Minibinder mutations against YvoA

The target was the HTH-type transcriptional repressor YvoA from Actinomycetes.

Target sequence: MHSDDVDYESPLPPYRQIADVIIGEIERGELSPNRPIPSEATMIQRWGGARTARRAVRYLRDHGYVYTIPQRGTYVADCSEADED

Starting binder sequence: DILRRLRRRKRRFLRRLRYYVPNYISTTITRTNVFERNGRYVIAVDFILRTRNGIYELTAYVHEGGDAIGIKVDIDEDDEIYEYIRRAIRNQ

The predicted pose of the binder on its target:
């Protein structure tokens, strides 16, 4: 079963599992560049844990998958923006 | 019922932190979220663990596993308190 749920028996921390779900959605084109990822509130509803949700978003940002516009949200990074201006 | 068992396990885990985490000062619950996934209840607890060595903002998931109730803490393996958290989780 390819569940998007956190696997609590996995050695991976929950925040990494959540980030990997979102990375997968981005890589499959289910989340399009410059479109928002789920809000923190939505992520908390889906996976629980406010600290976990924030850590997942930080991981995505640190690895270039998303960018954040203050007071607006977090969006899928566009790799064409990273290529040649 | 299963929720009472989950809540009891949560309380035990939080109490055990004082005995297994070095230089323990306090634990503060900042949020508790109860939800259901695939017909099983999970309690997510956001808490702040304060020690003389540092302050850790963490989430613990109290969940139904195989034959028993498990706890998964959202912490990296190479964090200095990882092994102490694991000892606090163990159901001796």

All structures and binding effects reported here were computed, and none were measured.

1. Binder Gly65 was mutated to Lys and Lys72 to Arg. Gly65 had no steady target contact, while Lys72 lay against target Tyr8 and Pro14 and hydrogen-bonded to the Ser10 backbone. The variant's predicted affinity increased, and it became the running best. Lys65 reached target Glu9, and Arg72 kept the packing while bonding to the backbone of Tyr8, Ser10 and Leu12. Arginine's branched tip can serve several carbonyls at once, which may have suited this loop, though either mutation could have supplied the gain.

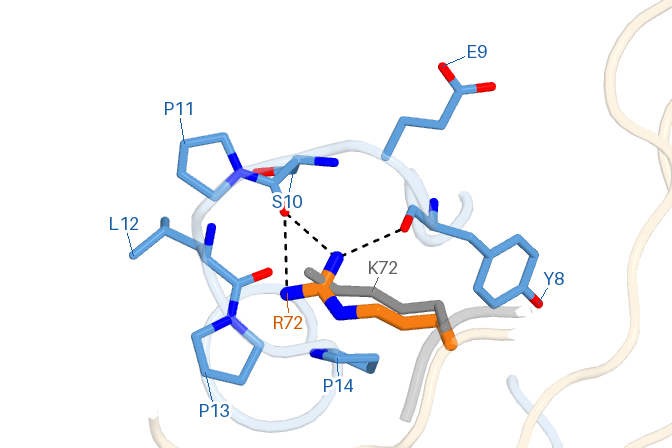
Lys72 to Arg beside target Tyr8 through Pro14, with the old side chain gray, the new one orange and target residues blue. The close-ups each come from a single predicted structure, whose polar contacts are dashed; only those that persist from model to model count as bonds in the text.

2. Binder Arg37, on the first strand, was mutated to Gln. It had formed a salt bridge with target Asp5 and hydrogen bonds to the backbone of Gln45 and Arg46. Relative to the running best, the variant was predicted to bind about the same and was not kept. Gln37 rested against target Asp5 and Tyr8 and bonded to the Val6 backbone, apparently an even trade.

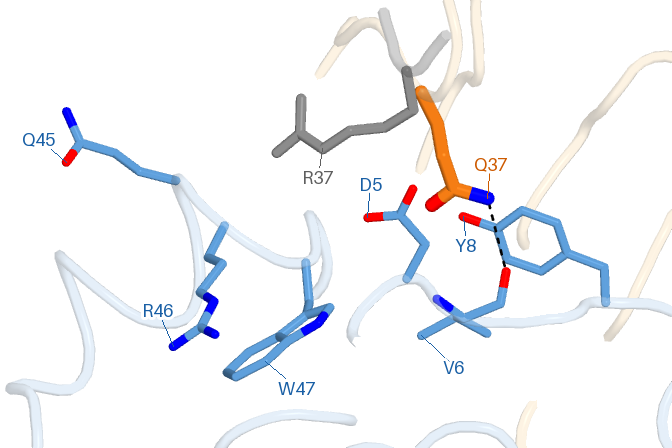
Arg37 to Gln, with target Asp5, Val6, Tyr8, Gln45 and Arg46.

3. Binder Thr30 was mutated to Glu and Val42 to Ile. Thr30 had no lasting target contact, and Val42, on the second strand, touched target Tyr8. Set against the running best, the variant showed superior modelled binding, and both mutations were carried forward. Glu30 formed a salt bridge with target Arg51, while Ile42 stayed on Tyr8. The new charge pair was the more obvious explanation, but it was not tested alone.

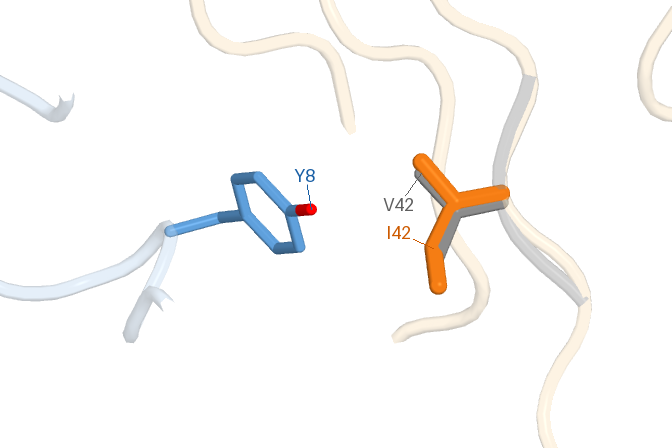
Val42 to Ile, with target Tyr8.

4. Binder His63 was mutated to Ile and Arg72 to Ser. Both had touched target Tyr8, and Arg72 also met Pro14 and bonded to the backbone of that loop. Predicted affinity fell sharply, and the running best stood. Both new residues still touched Tyr8, but Ser72 lost Pro14 and the backbone bonds. Serine was probably too short to span the loop, although Ile63 may have shared the blame.

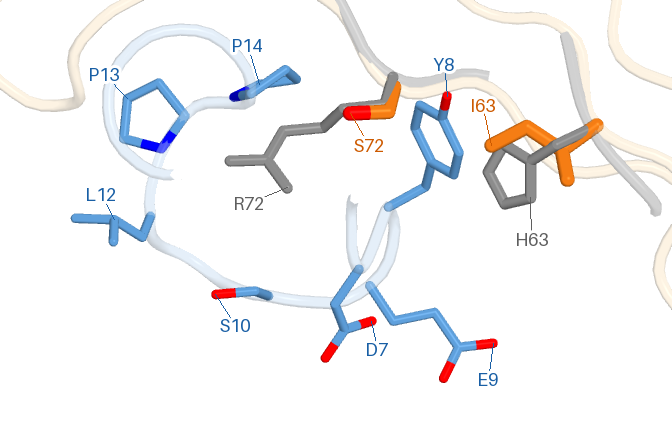
Arg72 to Ser and His63 to Ile, with target Tyr8, Ser10, Leu12 and Pro14.

5. Binder Glu30 was mutated to Tyr and loop residue Ile75 to Phe. Glu30 had paired with target Arg51, and Ile75 only grazed Pro13 and Arg55. The mutations were predicted to render the binder far less potent and were dropped. Neither ring made more than glancing contact. Target Arg51 lost its salt bridges to binder residues 30 and 57 and its contacts with binder Asp46, so disruption of this acidic cluster was a plausible cause.

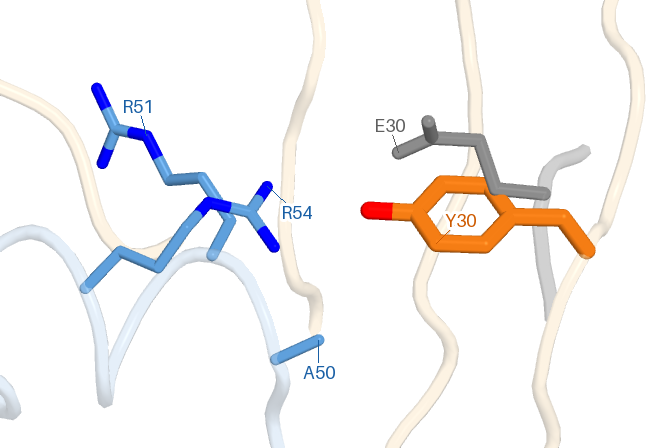
Glu30 to Tyr, with target Ala50, Arg51 and Arg54.

6. Binder Phe35 was mutated to Met and Ala44 to Leu. Phe35 had covered target Trp47 and Gly48, and Ala44 sat against Gly48. Of the running best and this variant, the running best was by far the better predicted binder. The new side chains touched the same target residues, but binder Asp46 lost contact with target Gly49 and Ala50, including the Ala50 backbone bond. The bulkier leucine may have pushed this glycine-rich turn away, though Met35 was not ruled out.

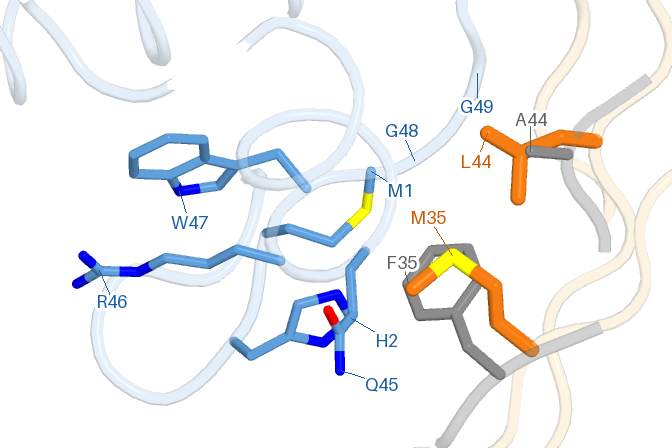
Phe35 to Met and Ala44 to Leu, with target Trp47, Gly48 and Gly49.

7. Binder Glu30 was mutated to Arg and Arg37 to Gln. Glu30 had bridged to target Arg51, and Arg37 bonded to the target backbone at Gln45 and Arg46. Computed affinity decreased greatly, and the variant was discarded. Arg30 found no steady partner, while Gln37 turned to target Asp5 and Val6. Since Gln37 had been neutral in round 2, the likelier cause was the charge reversal, which replaced a partner of target Arg51 with a like charge.

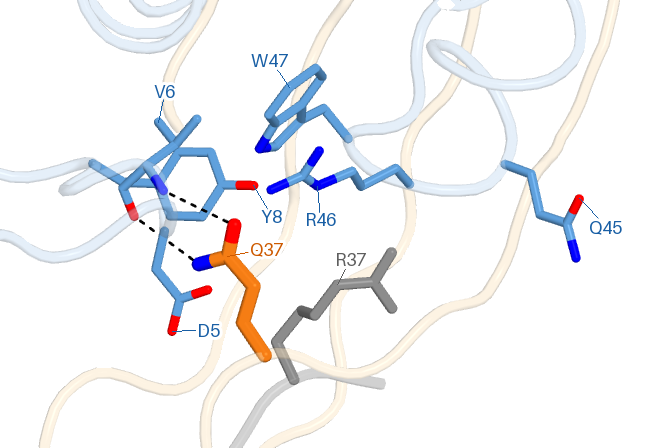
Arg37 to Gln, with target Asp5, Val6, Gln45 and Arg46.

8. Binder Asp76, in a loop, was mutated to Trp. It had touched and hydrogen-bonded to target Tyr15 and formed a salt bridge with Arg55. The variant was expected to bind worse than the running best and was not kept. Trp76 spread over target Leu12, Pro13, Tyr15 and Arg16 and still bonded to Tyr15. The wider contact apparently did not repay the loss of the charge pair with Arg55.

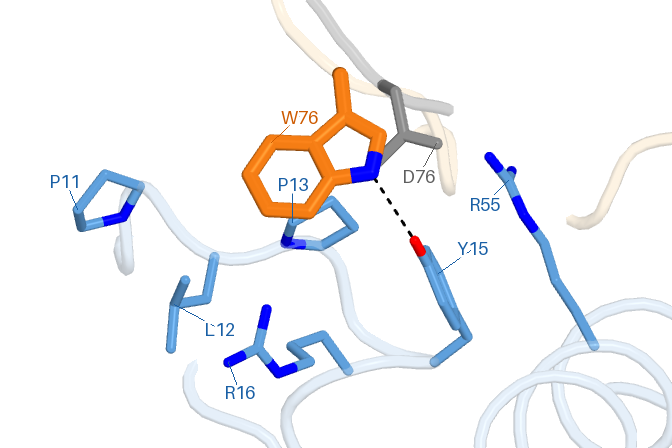
Asp76 to Trp, with target Leu12, Pro13, Tyr15, Arg16 and Arg55.

9. Binder Ala44 was mutated to Asn and Ile48 to Gly, both on the second strand. Ala44 had rested on target Gly48, and Ile48 only brushed target Arg51. Set against the running best, the variant proved far inferior in predicted binding and was dropped. Asn44 hardly met the target's turn, the new glycine made no steady contact, and binder Asp46 again lost its bond to the target Ala50 backbone. Asparagine probably fitted poorly, and glycine may also have loosened the strand.

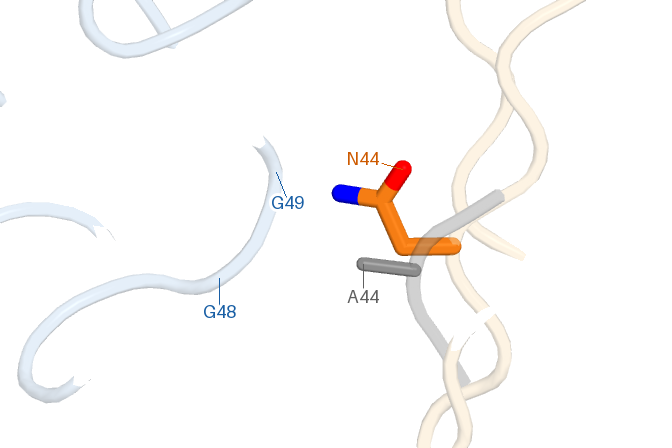
Ala44 to Asn, with target Gly48 and Gly49.

10. Binder Ala44, which lay against target Gly48, was mutated to Ile on its own. Predicted affinity fell, leaving the running best unchanged. The isoleucine touched both Gly48 and Gly49 of the target, but binder Asn33 lost its bond to the Gly48 backbone and binder Asp46 its bond to the Ala50 backbone. This isolated a cost at position 44 and suggested that alanine's small size let its neighbours reach the target's main chain.

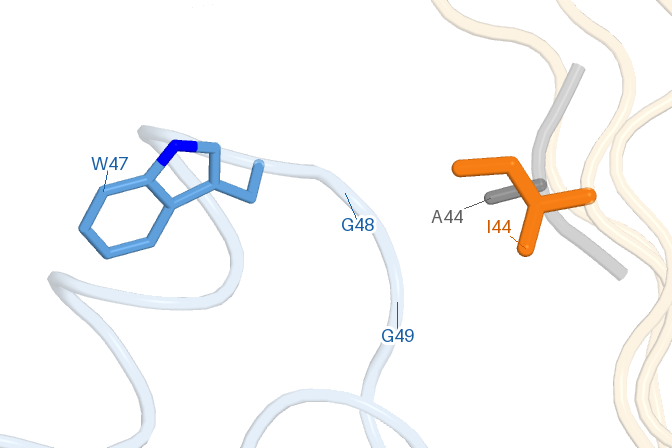
Ala44 to Ile, with target Trp47, Gly48 and Gly49.

11. Binder Ile48 was mutated to Ala and Lys65 to Glu. Ile48 had only skimmed target Arg51, and Lys65, on the third strand, formed a salt bridge with target Glu9. The mutations left the binder about equally potent in the predictions and were not adopted. Ala48 had no steady contact, and Glu65 stayed against Glu9 despite their like charges. Unless the two effects cancelled, neither the isoleucine nor that salt bridge contributed much.

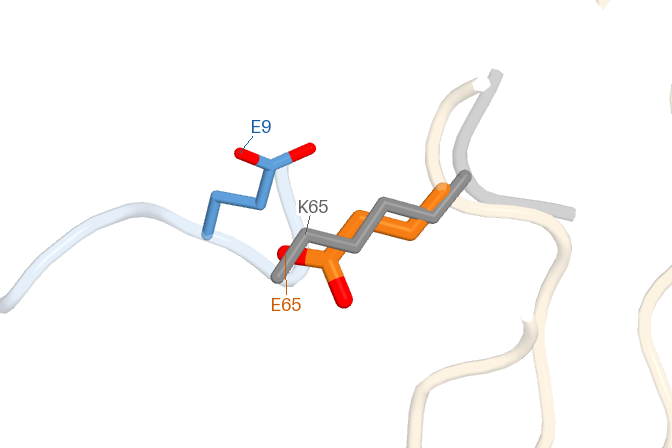
Lys65 to Glu, with target Glu9.

12. Binder His63, which touched target Tyr8 from the third strand, was mutated to Tyr. Of the running best and the variant, the better predicted binder was the variant, which became the new running best. Tyr63 kept the Tyr8 contact and also packed against and hydrogen-bonded to target Glu9. A longer aromatic side chain with a hydroxyl tip probably suited this spot because it could serve both residues.

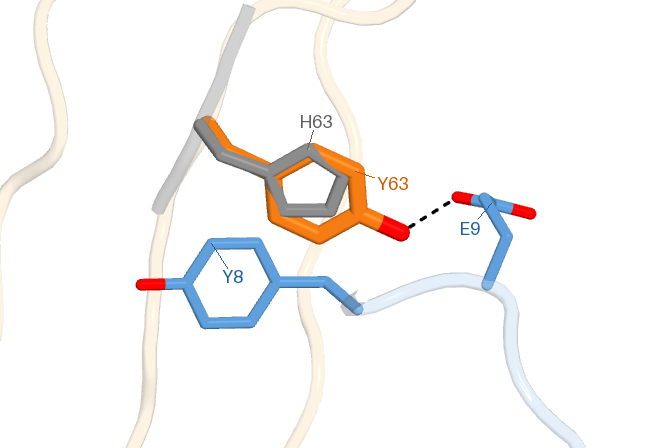
His63 to Tyr, with target Tyr8 and Glu9.

13. Binder Arg37 was mutated to Gln and Ile42 back to Val. Arg37 had bonded to the target backbone at Gln45 and Arg46, and Ile42 leaned on target Tyr8. Predicted affinity was roughly maintained, and the running best stayed. Gln37 again contacted target Asp5, Val6 and Tyr8, and Val42 still reached Tyr8. Isoleucine's extra carbon seemed to matter little, which pointed to binder Glu30 as the likelier source of the gain in round 3.

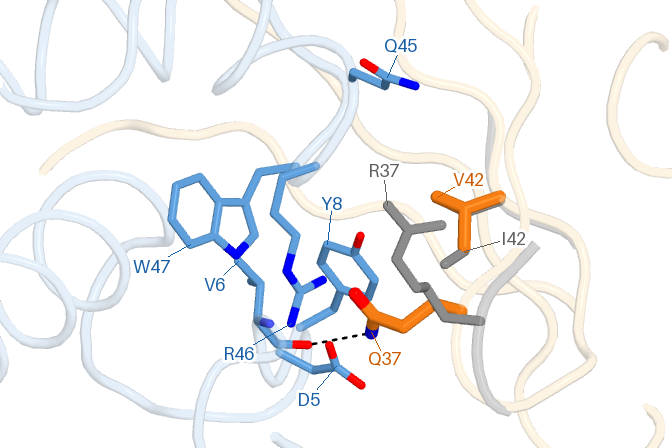
Arg37 to Gln and Ile42 to Val, with target Asp5, Val6, Tyr8, Gln45 and Arg46.

14. Binder Ala44 was mutated to Tyr and Lys65 to Ser. Ala44 had sat against target Gly48, and Lys65 paired with target Glu9. Relative to the running best, the variant was predicted to bind far worse and was set aside. Ser65 hydrogen-bonded to Glu9, while Tyr44 shifted onto target Gly49, and binder Asn33 and Asp46 lost their bonds to the backbone of target Gly48 and Ala50. Given rounds 10 and 11, crowding at position 44 was the probable cause.

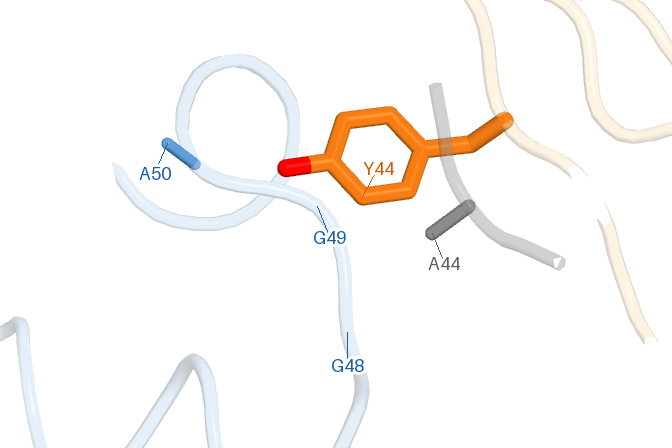
Ala44 to Tyr, with target Gly48, Gly49 and Ala50.

15. Binder Lys65 was mutated to Leu and loop residue Asp74 to Glu. Lys65 had bridged to target Glu9, while Asp74 nestled against Pro14, Tyr15 and Thr52, bonding to Thr52 and the Tyr15 backbone. Set against the running best, the variant showed greatly inferior modelled binding and was not kept. Leu65 still touched Glu9, and Glu74 kept those contacts and added a salt bridge with target Arg55. However, binder Asp46 lost target Gly49 and Ala50. The longer acid may have shifted the binder on the target, but the local contacts did not explain so large a loss.

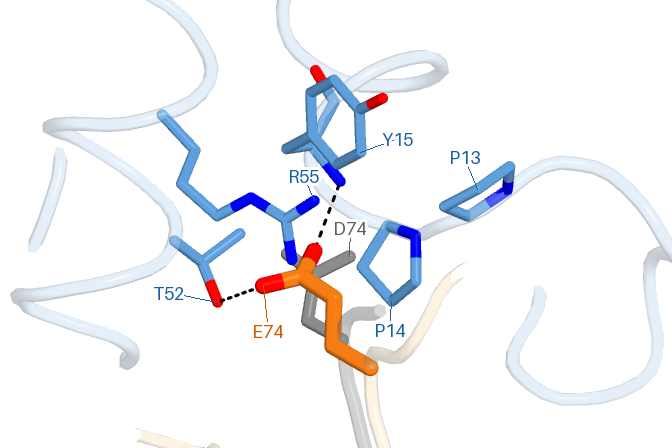
Asp74 to Glu, with target Pro14, Tyr15, Thr52 and Arg55.

16. Binder Ile48, in only glancing contact with target Arg51, was mutated to Thr. Predicted affinity stayed about level, and the mutation was not carried forward. Thr48 and the backbone of binder Phe47 both hydrogen-bonded to Arg51, but binder Glu57 lost its salt bridge to it. The target's arginine seemed to have swapped partners without net benefit.

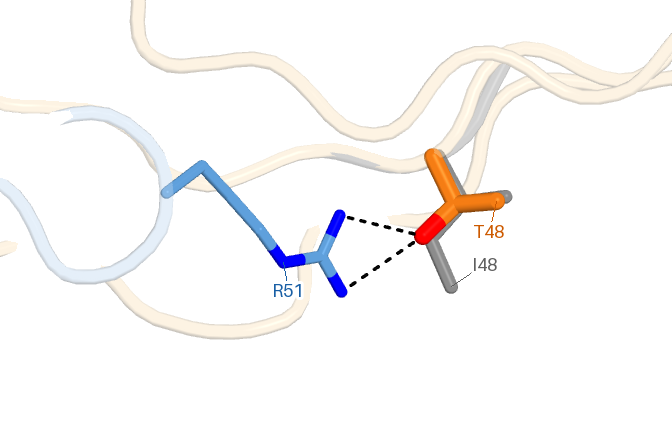
Ile48 to Thr, with target Arg51.

17. Binder Tyr61, on the third strand, was mutated to Leu. It had packed among target Tyr8, Pro14 and Thr52 and hydrogen-bonded to Thr52 and the backbone of Trp47 and Gly49. The mutation was predicted to render the binder much less potent and was dropped. Leu61 kept only Tyr8 and Pro14, and binder Thr59 lost contact with target Gly49 and the Arg51 backbone. The site probably needed tyrosine's reach and hydroxyl as well as its nonpolar surface.

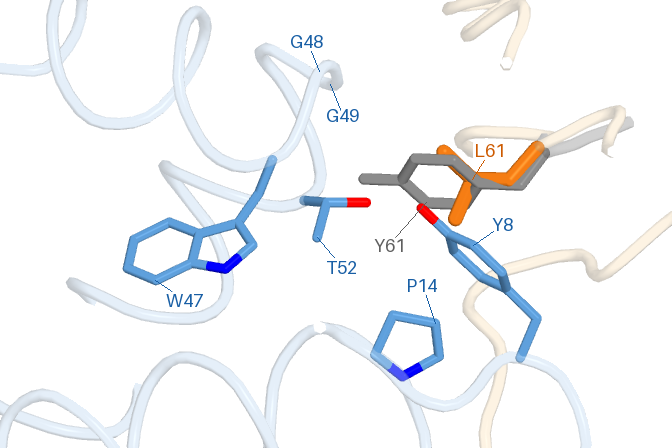
Tyr61 to Leu, with target Tyr8, Pro14, Trp47, Gly49 and Thr52.

18. Binder Asn38, a loop residue hydrogen-bonded to target Asp5, was mutated to Lys. Of the running best and the variant, neither was clearly the better predicted binder, so the running best stayed. Lys38 only grazed Asp5 and formed no salt bridge. This contact near the target's N-terminus appeared to count for little.

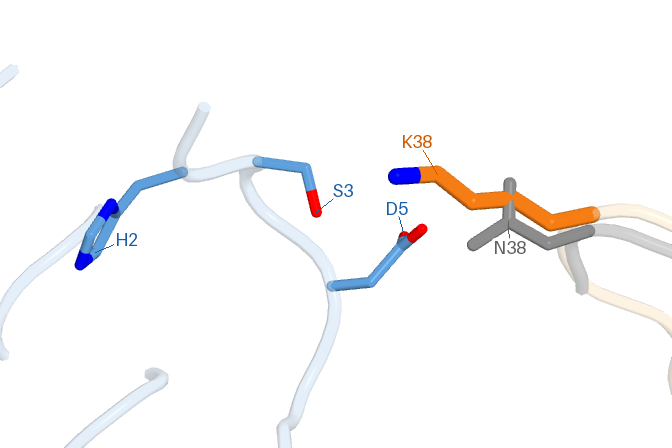
Asn38 to Lys, with target His2, Ser3 and Asp5.

The best design overall came from round 12 and carried Thr30 to Glu, Val42 to Ile, His63 to Tyr, Gly65 to Lys and Lys72 to Arg. It was predicted to bind far better than the starting design, with a confidently modelled interface.

Final binder sequence: DILRRLRRRKRRFLRRLRYYVPNYISTTIERTNVFERNGRYIIAVDFILRTRNGIYELTAYVYEKGDAIGIRVDIDEDDEIYEYIRRAIRNQ

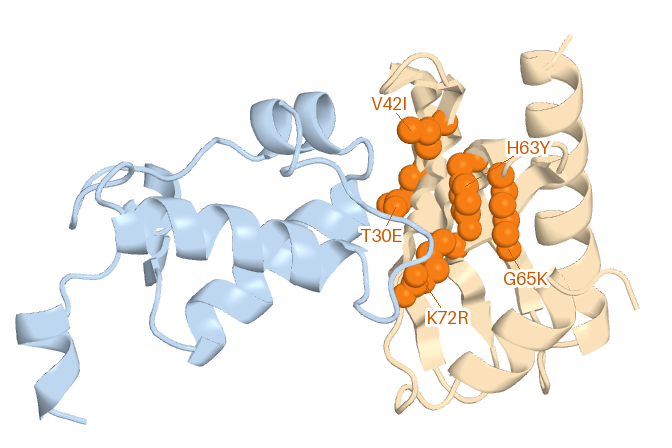
The whole final complex, with the target pale blue, the binder pale orange and side chains that differ from the start as orange spheres.

The predictions favored a binder whose strands lay close against the target's turn from Trp47 to Gly49 and the helix after it. That fit called for a small Ala at binder position 44, leaving room for binder Asn33 and Asp46 to bond to the target backbone, and for Tyr61 to combine packing with hydrogen bonds. Along the target loop from Tyr8 to Pro14, they favored Tyr at binder position 63 and, on evidence from paired mutations, Arg at 72. Target Arg51 and Arg55 were best met by acids: binder Glu30 and Glu57 for the first, and Asp76 for the second, with Asp74 probably best left short.

Binder positions 37, 38, 42 and 48, and probably 65, tolerated some change. The changes to avoid, by these predictions, were enlarging Ala44, removing the acid at 30 or 76, and replacing Tyr61 or, probably, Arg72 with a shorter side chain. Added contacts did not improve predicted binding when they came at the cost of the backbone bonds at the target's turn or the charge pairs with its arginines.